Scientist: A tryptophan sits in a loop of our target, just ahead of two glycines and a methionine. The target is a bacterial DUF2442 domain-containing protein, and the binder is an antibody Fv.

The target sequence: MILHVTDAKHLQDYQIWLKFNDDAEGVVDLSKELWGGMFEPLKDLSLFSQVKLDTELDTIVWPNGADLAPEFLHELLQQSQGTQHV

The starting binder: VH: QVQLVQSGAEVKKPGASVKVSCKASGYTKYNLVINWVRQATGQGLEWMGWINIEGGYKGYAQKFQGRVTMTRNTSISTAYMELSSLRSEDTAVYYCARENYLIGSSTFDYWGQGTTVTVSS VL: QSVLTQPPSVSAAPGQKVTISCSGSSSIDEDFRVSWYQQLPGTAPKLLIYDNKRASSGIPDRFSGSKSGTSATLGITGLQTGDEADYYCGTWVSSPNSNHVFGGGTKLTVL

Backbone model:
């Protein structure tokens, strides 16, 4: 199954609630991922909060053109939910 | 699989400009950020800047501010790097490299073959 | 004045282990994330290690990365003559100006 983000909502700070086409859902924290030329500007919360679901890319995008692969976001979600082996 | 194919070798005189192209193919649909890195003969790697092909956002290394211009043509998935006021010390191989799409970090997972630019009087 | 410092060369015999260091200066932020690149003679650099992980399953597991504070290390075990190359570390630096930096490179000779 090819992973798609099917819903997304900015919560607070660098936290985004995500839902995937495999019915996984929850909150990821991107604070440690805002690094490098494209992503460093997203440390500005006024830009970060403008994240939206792009239904052609099937993932989240920001106004500066940054996006993240659904597979990466899904991995972060699994790590954050504590359902992984310690 | 992502491939980055660069334009051919250039020979320039001091004071001229050079424009190197980098065409991406086989890409995923996610974030295409191209970084430019040069390497003079027998020397290390020197980062020049980056450009996002879709949005045209960019950042330049301070050393090249005022001499470098990075542009793109989204319809052919091509990035360009133009360096003006060339000097002999600009003689180098110029690489384009794709930034890692998985986490958007400053890591370069696919590289072009390199473009040799020779600046001679 | 280099932000990332590497030894200019290292050498070892086939089958042995070698390590290549990458030492960050005081300009490195506390969240030091390092990539390692291999450049075989006459070729473009190739990503080996990113944030202490192999870049892909195509990278042999005899290549490894580690870090401690602002120092990073590339480890290569079971050296082969085909490992003879230049190796570069790289990282992003936010201050004083946002930029990517590379170490000066290390030439590995397999004797």
């Amino acid at each position: 199954m090819i992973l798609h983000v099917t819903d997304a909502k900015h919560l607070q700070d660098y936290q985004i609630w995500l839902k995937f086409n495999d019915d996984a859902e929850g909150v990821v924290d991107l604070s440690k991922e805002l690094w490098g030329g494209m992503f460093e500007p997203l440390k500005d919360l006024s830009l970060f909060s403008q994240v939206k679901l792009d239904t052609e890319l099937d993932t989240i995008v920001w106004p500066n053109g940054a996006d993240l692969a659904p597979e990466f976001l899904h991995e972060l979600l699994q790590q954050s939910q504590g359902t992984q082996h310690v | 699989q992502v491939q980055l194919v660069q334009s051919g070798a250039e020979v320039k005189k001091p004071g001229a400009s050079v424009k190197v192209s980098c065409k991406a193919s086989g890409y995923t649909k996610y974030n295409l950020v191209i970084n430019w890195v040069r390497q003079a003969t027998g020397q290390g790697l020197e980062w020049m800047g980056w450009i996002n092909i879709e949005g045209g956002y960019k950042g330049y290394a301070q050393k090249f501010q005022g001499r470098v211009t990075m542009t793109r043509n989204t319809s052919i998935s091509t990035a360009y790097m133009e360096l003006s006021s060339l000097r002999s010390e600009d003689t180098a191989v110029y690489y384009c490299a794709r930034e890692n799409y998985l986490i958007g970090s400053s890591t370069f997972d696919y590289w072009g073959q390199g473009t040799t630019v020779t600046v001679s009087s | 004045q280099s932000v990332l410092t590497q030894p200019p060369s290292v050498s070892a015999a086939p089958g042995q282990k070698v390590t290549i260091s990458c030492s960050g200066s005081s300009s490195i932020d506390e969240d030091f994330r390092v990539s390692w690149y291999q450049q075989l003679p006459g070729t473009a650099p190739k990503l080996l290690i990113y944030d202490n992980k192999r870049a892909s399953s195509g990278i042999p597991d005899r290549f490894s990365g580690s870090k401690s504070g602002t120092s990073a290390t590339l480890g290569i075990t079971g050296l082969q003559t085909g490992d003879e190359a230049d190796y570069y570390c790289g990282t992003w630096v936010s201050s004083p100006n946002s930029n990517h930096v590379f170490g000066g490179g290390t030439k590995l000779t397999v004797l």

Numbering runs sequentially along each chain. How do the two meet?

Colleague: Every structure and binding change here is computed from a model of the interface, and none is measured. The light chain faces that tryptophan, the target's Trp35, along with Lys32 and Glu40. The heavy chain also reaches Trp35, and extends over Met38, Leu57 and the stretch around Asp67. I'll label binder residues heavy or light, and call the best design so far the parent.

Scientist: The first step makes heavy Val33→Tyr, heavy Ile103→Trp and light Trp92→Thr. The valine grazes target Met38, and the isoleucine has no lasting contact. Light Trp92, in CDR-L3, lies against target Trp35, Gly36, Gly37 and Glu40, and hydrogen-bonds to that glutamate. Would this make binding worse or better?

Colleague: Far worse, by prediction, and the variant can't be placed reliably. Threonine probably can't cover the glycine loop as a broad indole ring does, though the other substitutions may share the blame.

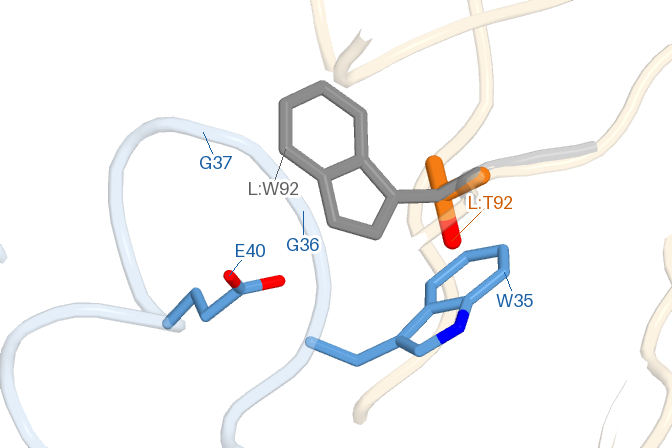
Light Trp92→Thr overlaid on the parent's pose, with the old side chain gray, the new one orange, and target Trp35, Gly36, Gly37 and Glu40 blue. These views use one predicted model apiece and draw its polar contacts as dashes; only those that persist from model to model count as bonds in the text.

Scientist: Take heavy Val33→Trp alone, at that CDR-H1 position beside target Met38. Does the binder attach better than before?

Colleague: No, it's predicted to attach less well. There is no dependable pose to read contacts from, but the space may be too tight for a large ring.

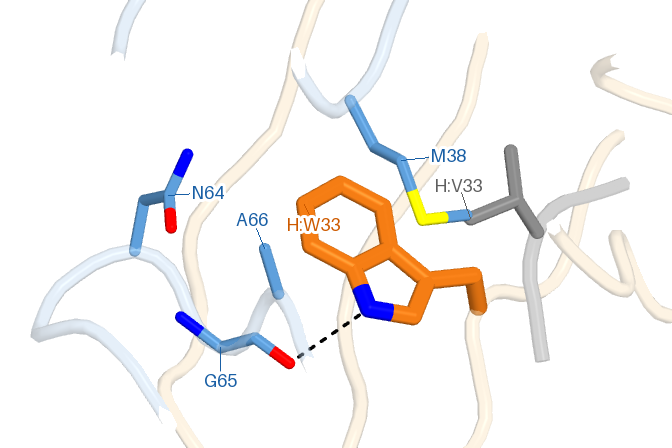
Heavy Val33→Trp with target Met38, Asn64, Gly65 and Ala66.

Scientist: Next come heavy Asn31→Arg, heavy Ser106→Gly and light His100→Gln. The asparagine rests on target Asp67 and hydrogen-bonds to it through its own backbone. The serine brushes target Trp35 and Gly36, and the histidine has no steady contact. Would the complex be more or less stable?

Colleague: Much less stable in the model, with no clear pose. Glycine could loosen CDR-H3, and the histidine could help support the loops, but this step can't separate the three effects.

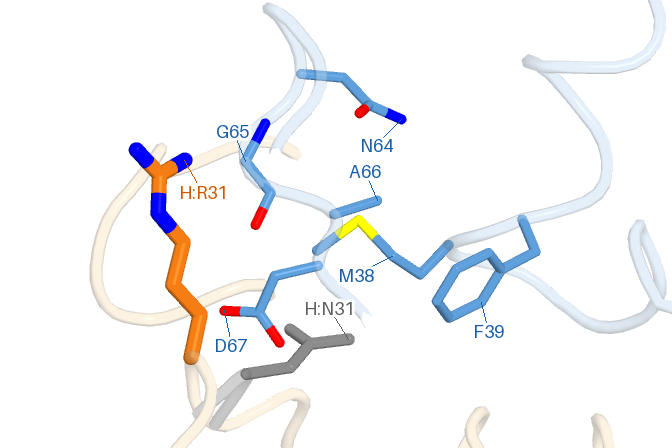
Heavy Asn31→Arg overlaid on the parent's pose, near target Met38, Phe39 and Asp67.

Scientist: Heavy Lys29 lies on target Leu57, hydrogen-bonds to its backbone and forms a salt bridge with Asp58. Heavy Tyr101 rests on target Ala69, and light Trp92 covers the glycine loop. Any binding penalty from heavy Lys29→Leu, heavy Tyr101→Val and light Trp92→Leu?

Colleague: Yes, a large predicted penalty. The new contacts are uncertain, but giving up a charge pair and two aromatic faces for aliphatic side chains is a plausible cause.

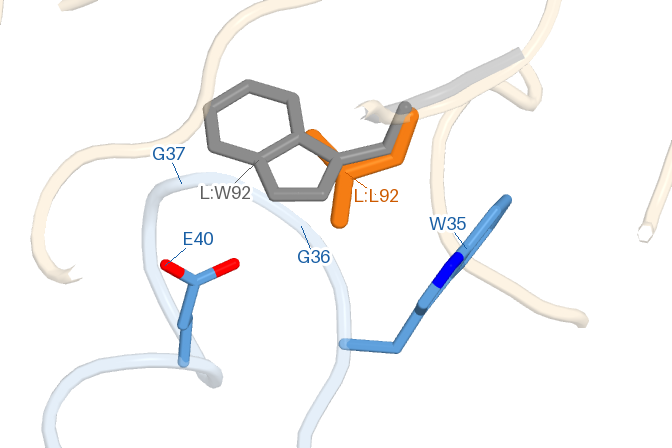
Light Trp92→Leu overlaid on the parent's pose, with target Trp35, Gly36, Gly37 and Glu40.

Scientist: Suppose we make heavy Lys29→Tyr, Ile103→Arg and Ser106→Leu. The lysine engages target Leu57 and Asp58, the isoleucine has no regular partner, and the serine skims target Trp35 and Gly36. Worse at binding, or better?

Colleague: Worse, the prediction says, and it offers no trustworthy pose. Tyrosine can't keep the salt bridge, and leucine might crowd the target's Trp35 loop.

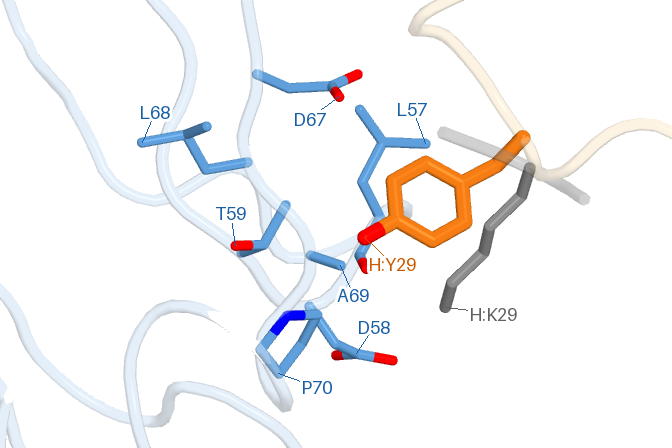
Heavy Lys29→Tyr overlaid on the parent's pose, near target Leu57, Asp58, Thr59 and Asp67.

Scientist: Heavy Glu99 just reaches target Gly37, heavy Ser105 sits against target Trp35, and light Ser94 hydrogen-bonds to target Glu40. After heavy Glu99→Ala, heavy Ser105→Tyr and light Ser94→Phe, does the binder attach better?

Colleague: No, it's expected to attach less well, and its placement is unclear. Rings may not fit where the serines sit, and phenylalanine has no hydroxyl to offer Glu40.

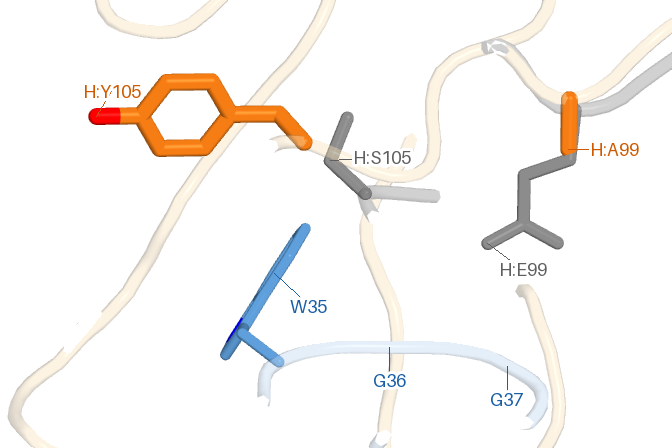
Heavy Ser105→Tyr and Glu99→Ala with target Trp35, Gly36 and Gly37.

Scientist: Now heavy Asn31→Ser, heavy Ile103→Thr and light Trp92→Tyr. That changes the partner of target Asp67, the unengaged isoleucine and the ring over the glycine loop. Is the complex more or less stable?

Colleague: Less stable, as modelled, without a reliable pose. Keeping an aromatic ring at light 92 isn't enough in this combination, though either heavy substitution could be responsible.

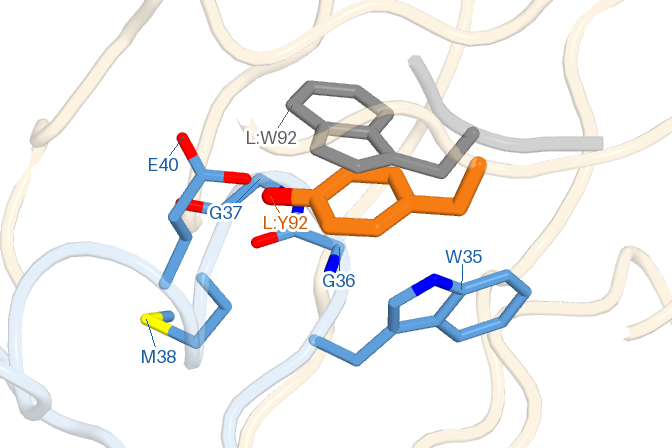
Light Trp92→Tyr overlaid on the parent's pose, with target Trp35 through Met38 and Glu40.

Scientist: Any penalty from heavy Ile103→Thr with heavy Ser105→Thr? Both are in CDR-H3, and only the serine steadily touches the target, at Trp35.

Colleague: Yes, a large computed penalty, with no firm contacts to explain it. Threonine's extra methyl might crowd Trp35, or the isoleucine might help shape its own loop.

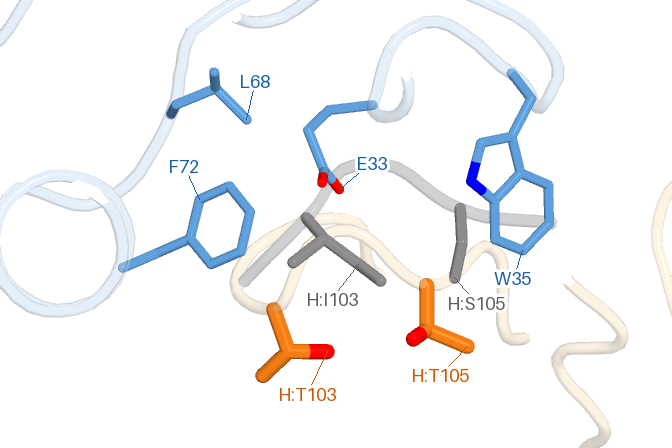
Heavy Ser105→Thr and Ile103→Thr with target Glu33, Trp35, Leu68 and Phe72.

Scientist: Consider heavy Lys29→Tyr, heavy Leu102→Met and light Trp92→Ile. The lysine meets target Leu57 and Asp58, the leucine grazes target Ala69 and Phe72, and the tryptophan spans the glycine loop. Would binding be worse or better?

Colleague: Far worse in the prediction, which settles on no pose. Losing the salt bridge and the flat indole together could account for it.

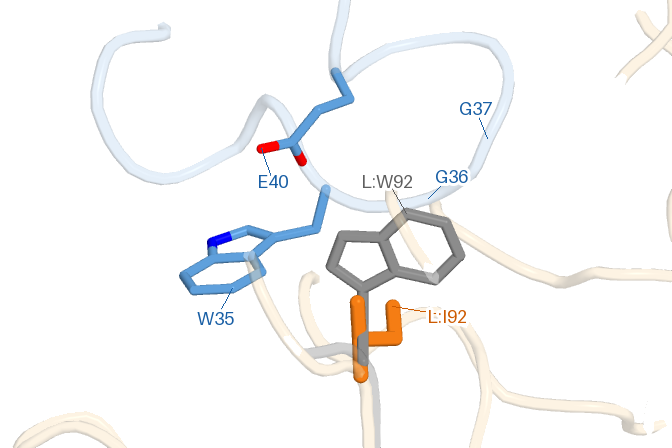
Light Trp92→Ile with target Trp35, Gly36, Gly37 and Glu40.

Scientist: And heavy Leu102→Tyr alone, replacing that glancing contact with target Ala69 and Phe72? Does it attach better?

Colleague: No, it's predicted to attach about as before. The tyrosine lies against target Ala69 and Glu71, so there seems to be room, but the added contact brings no clear gain. The starting design remains the parent.

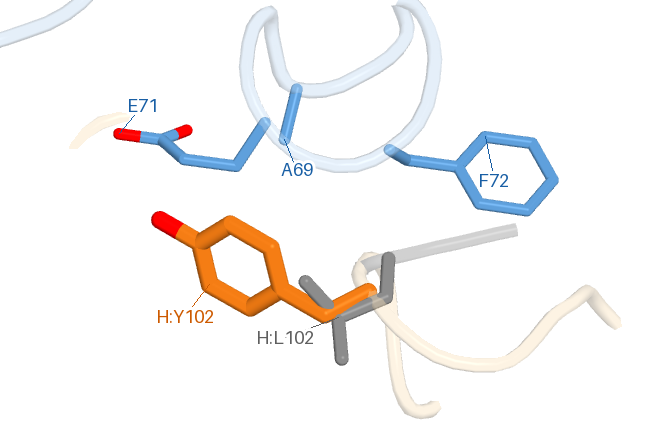
Heavy Leu102→Tyr with target Ala69, Glu71 and Phe72.

Scientist: If heavy Asn31→Arg goes in by itself, where CDR-H1 rests on target Asp67, is the complex more or less stable?

Colleague: Far more stable, by prediction, and this becomes the parent. Arginine keeps the backbone hydrogen bond, adds a salt bridge to Asp67 and a hydrogen bond to its backbone, and reaches target Phe39. Heavy Tyr57 loses its bond to the backbone of target Pro63. A long, positive side chain likely suits an acid with a hydrophobic neighbor. The earlier loss with this arginine therefore points to its companions, heavy Ser106→Gly and light His100→Gln.

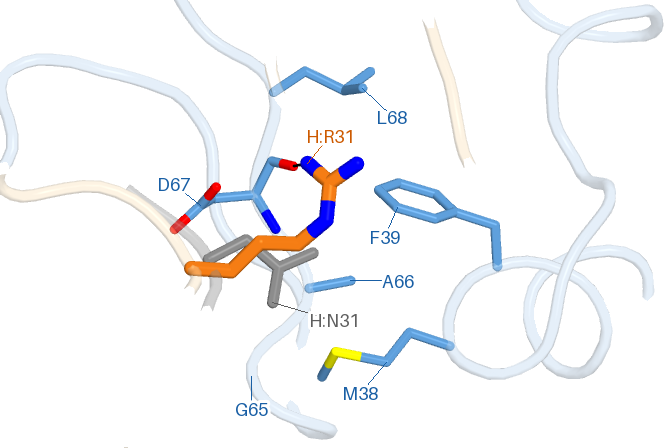
Heavy Asn31→Arg with target Met38, Phe39, Asp67 and Leu68.

Scientist: Any binding penalty from heavy Glu54→Lys in CDR-H2 and light Phe32→Trp in CDR-L1? Neither old residue holds a contact with the target.

Colleague: None; it's a predicted bonus, and both join the parent. Neither new residue holds a contact either, so contacts don't explain it. The charge reversal might suit this acidic target, but neither substitution is tried alone.

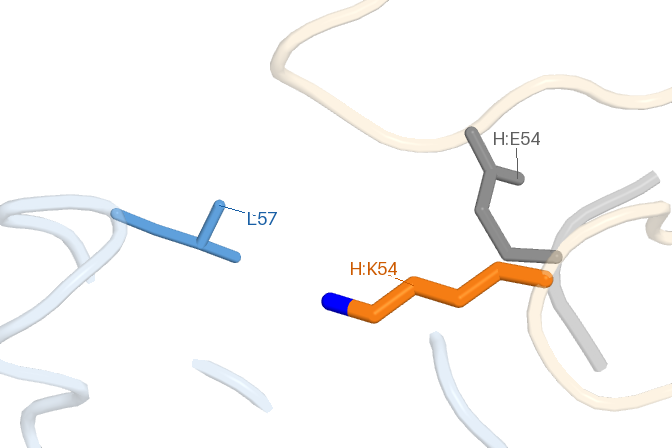
Heavy Glu54→Lys with target Leu57.

Scientist: Light Trp92 covers the glycine loop, and both it and light Ser98 hydrogen-bond to target Glu40. Would light Trp92→Tyr with light Ser98→Asp make binding worse or better?

Colleague: Far worse, as computed, with no convincing pose. Aspartate may repel Glu40, while the smaller ring may cover less of the loop.

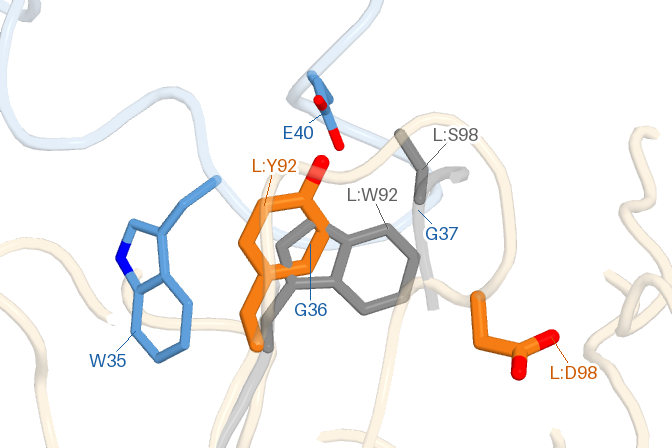
Light Trp92→Tyr and Ser98→Asp overlaid on the parent's pose, with target Trp35, Gly36, Gry37 and Glu40.

Scientist: Heavy Val33 only brushes target Met38. After heavy Val33→Asp, does the binder attach better?

Colleague: No, much less well in the model, so the parent stays. Aspartate also just brushes Met38. Light Ser94 gains a hydrogen bond to target Lys43, but heavy Tyr30 leaves target Ala69, and heavy Ser105 loses a bond the parent makes to the backbone of target Trp35. Since tryptophan also loses here, I infer a snug, nonpolar space that takes neither bulk nor negative charge.

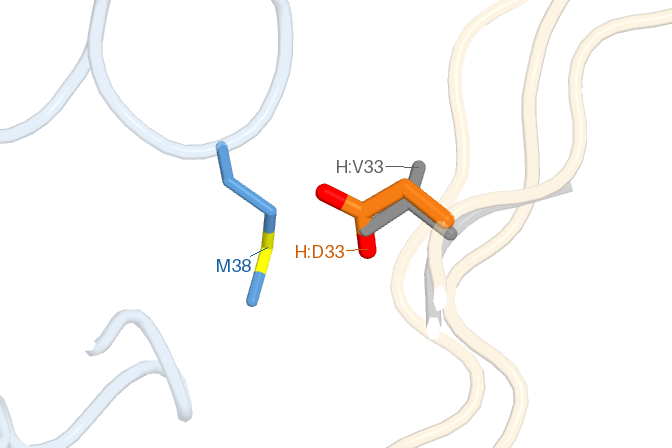
Heavy Val33→Asp with target Met38.

Scientist: Heavy Tyr30 lies across target Thr59, Asp67, Ala69 and Pro70. Heavy Asn52 touches target Met38, and heavy Asn100 has no steady partner. With heavy Tyr30→His, Asn52→Asp and Asn100→Gly, is the complex more or less stable?

Colleague: More stable, by prediction, and all three are kept. The histidine rests on target Leu57 and hydrogen-bonds to Asp67, the new aspartate stays on Met38, and the glycine has no steady contact. Heavy Tyr101 now touches and hydrogen-bonds to target Asp67, and heavy Arg31 reaches target Met38, while light Trp92 lets go of target Gly37 and Glu40. Richer bonding around Asp67 may outweigh that loss, but no single substitution can claim the credit.

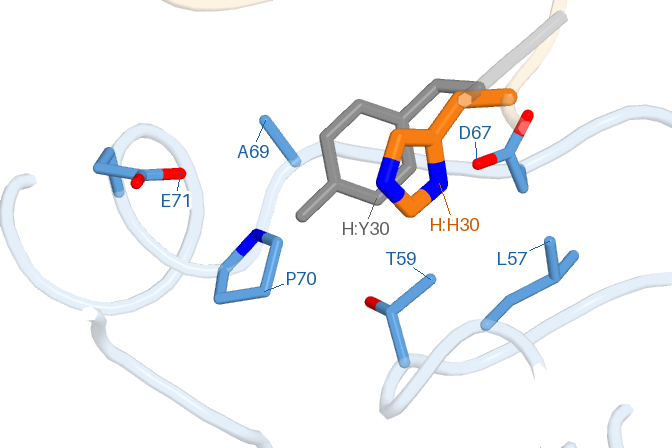
Heavy Tyr30→His with target Leu57, Thr59, Asp67, Ala69 and Pro70.

Scientist: Which design comes out best overall?

Colleague: That one, predicted to bind far better than the start. It carries heavy Tyr30→His, Asn31→Arg, Asn52→Asp, Glu54→Lys and Asn100→Gly, plus light Phe32→Trp.

Its sequence: VH: QVQLVQSGAEVKKPGASVKVSCKASGYTKHRLVINWVRQATGQGLEWMGWIDIKGGYKGYAQKFQGRVTMTRNTSISTAYMELSSLRSEDTAVYYCAREGYLIGSSTFDYWGQGTTVTVSS VL: QSVLTQPPSVSAAPGQKVTISCSGSSSIDEDWRVSWYQQLPGTAPKLLIYDNKRASSGIPDRFSGSKSGTSATLGITGLQTGDEADYYCGTWVSSPNSNHVFGGGTKLTVL

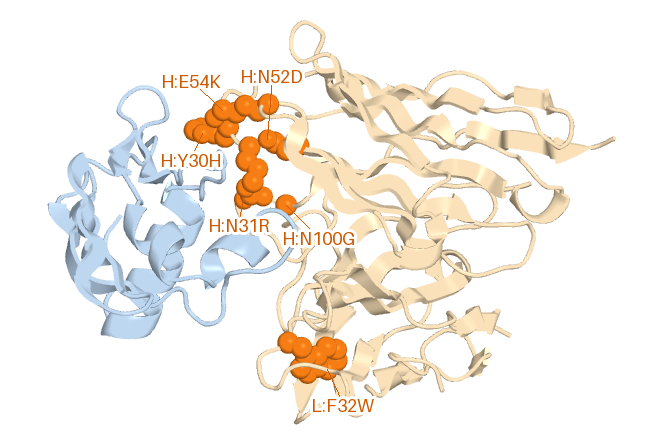
The whole final complex, with the target pale blue, the binder pale orange and the side chains that differ from the start as orange spheres.

Scientist: So what does this target want from a binder?

Colleague: The predictions favor hydrogen-bond donors around target Asp67. Arginine at heavy 31 has the clearest support, and heavy His30 and Tyr101 join it in the best design. Heavy Trp50 covers target Gly37 and Met38, while light Arg33 lies on target Trp35 and pairs with Glu33.

They also favor tryptophan at light 92, against target Trp35 and Gly36. Every variant replacing it fares worse, though always with other substitutions present. With the same caveat, they favor small serines at heavy 105 and 106 beside target Trp35, and at light 94 and 98 near target Lys43 and Glu40. Heavy 102 accepts leucine or tyrosine. The predictions argue against an acid facing target Glu40, and against bulk or negative charge at heavy 33, where valine is preferred despite its faint contact.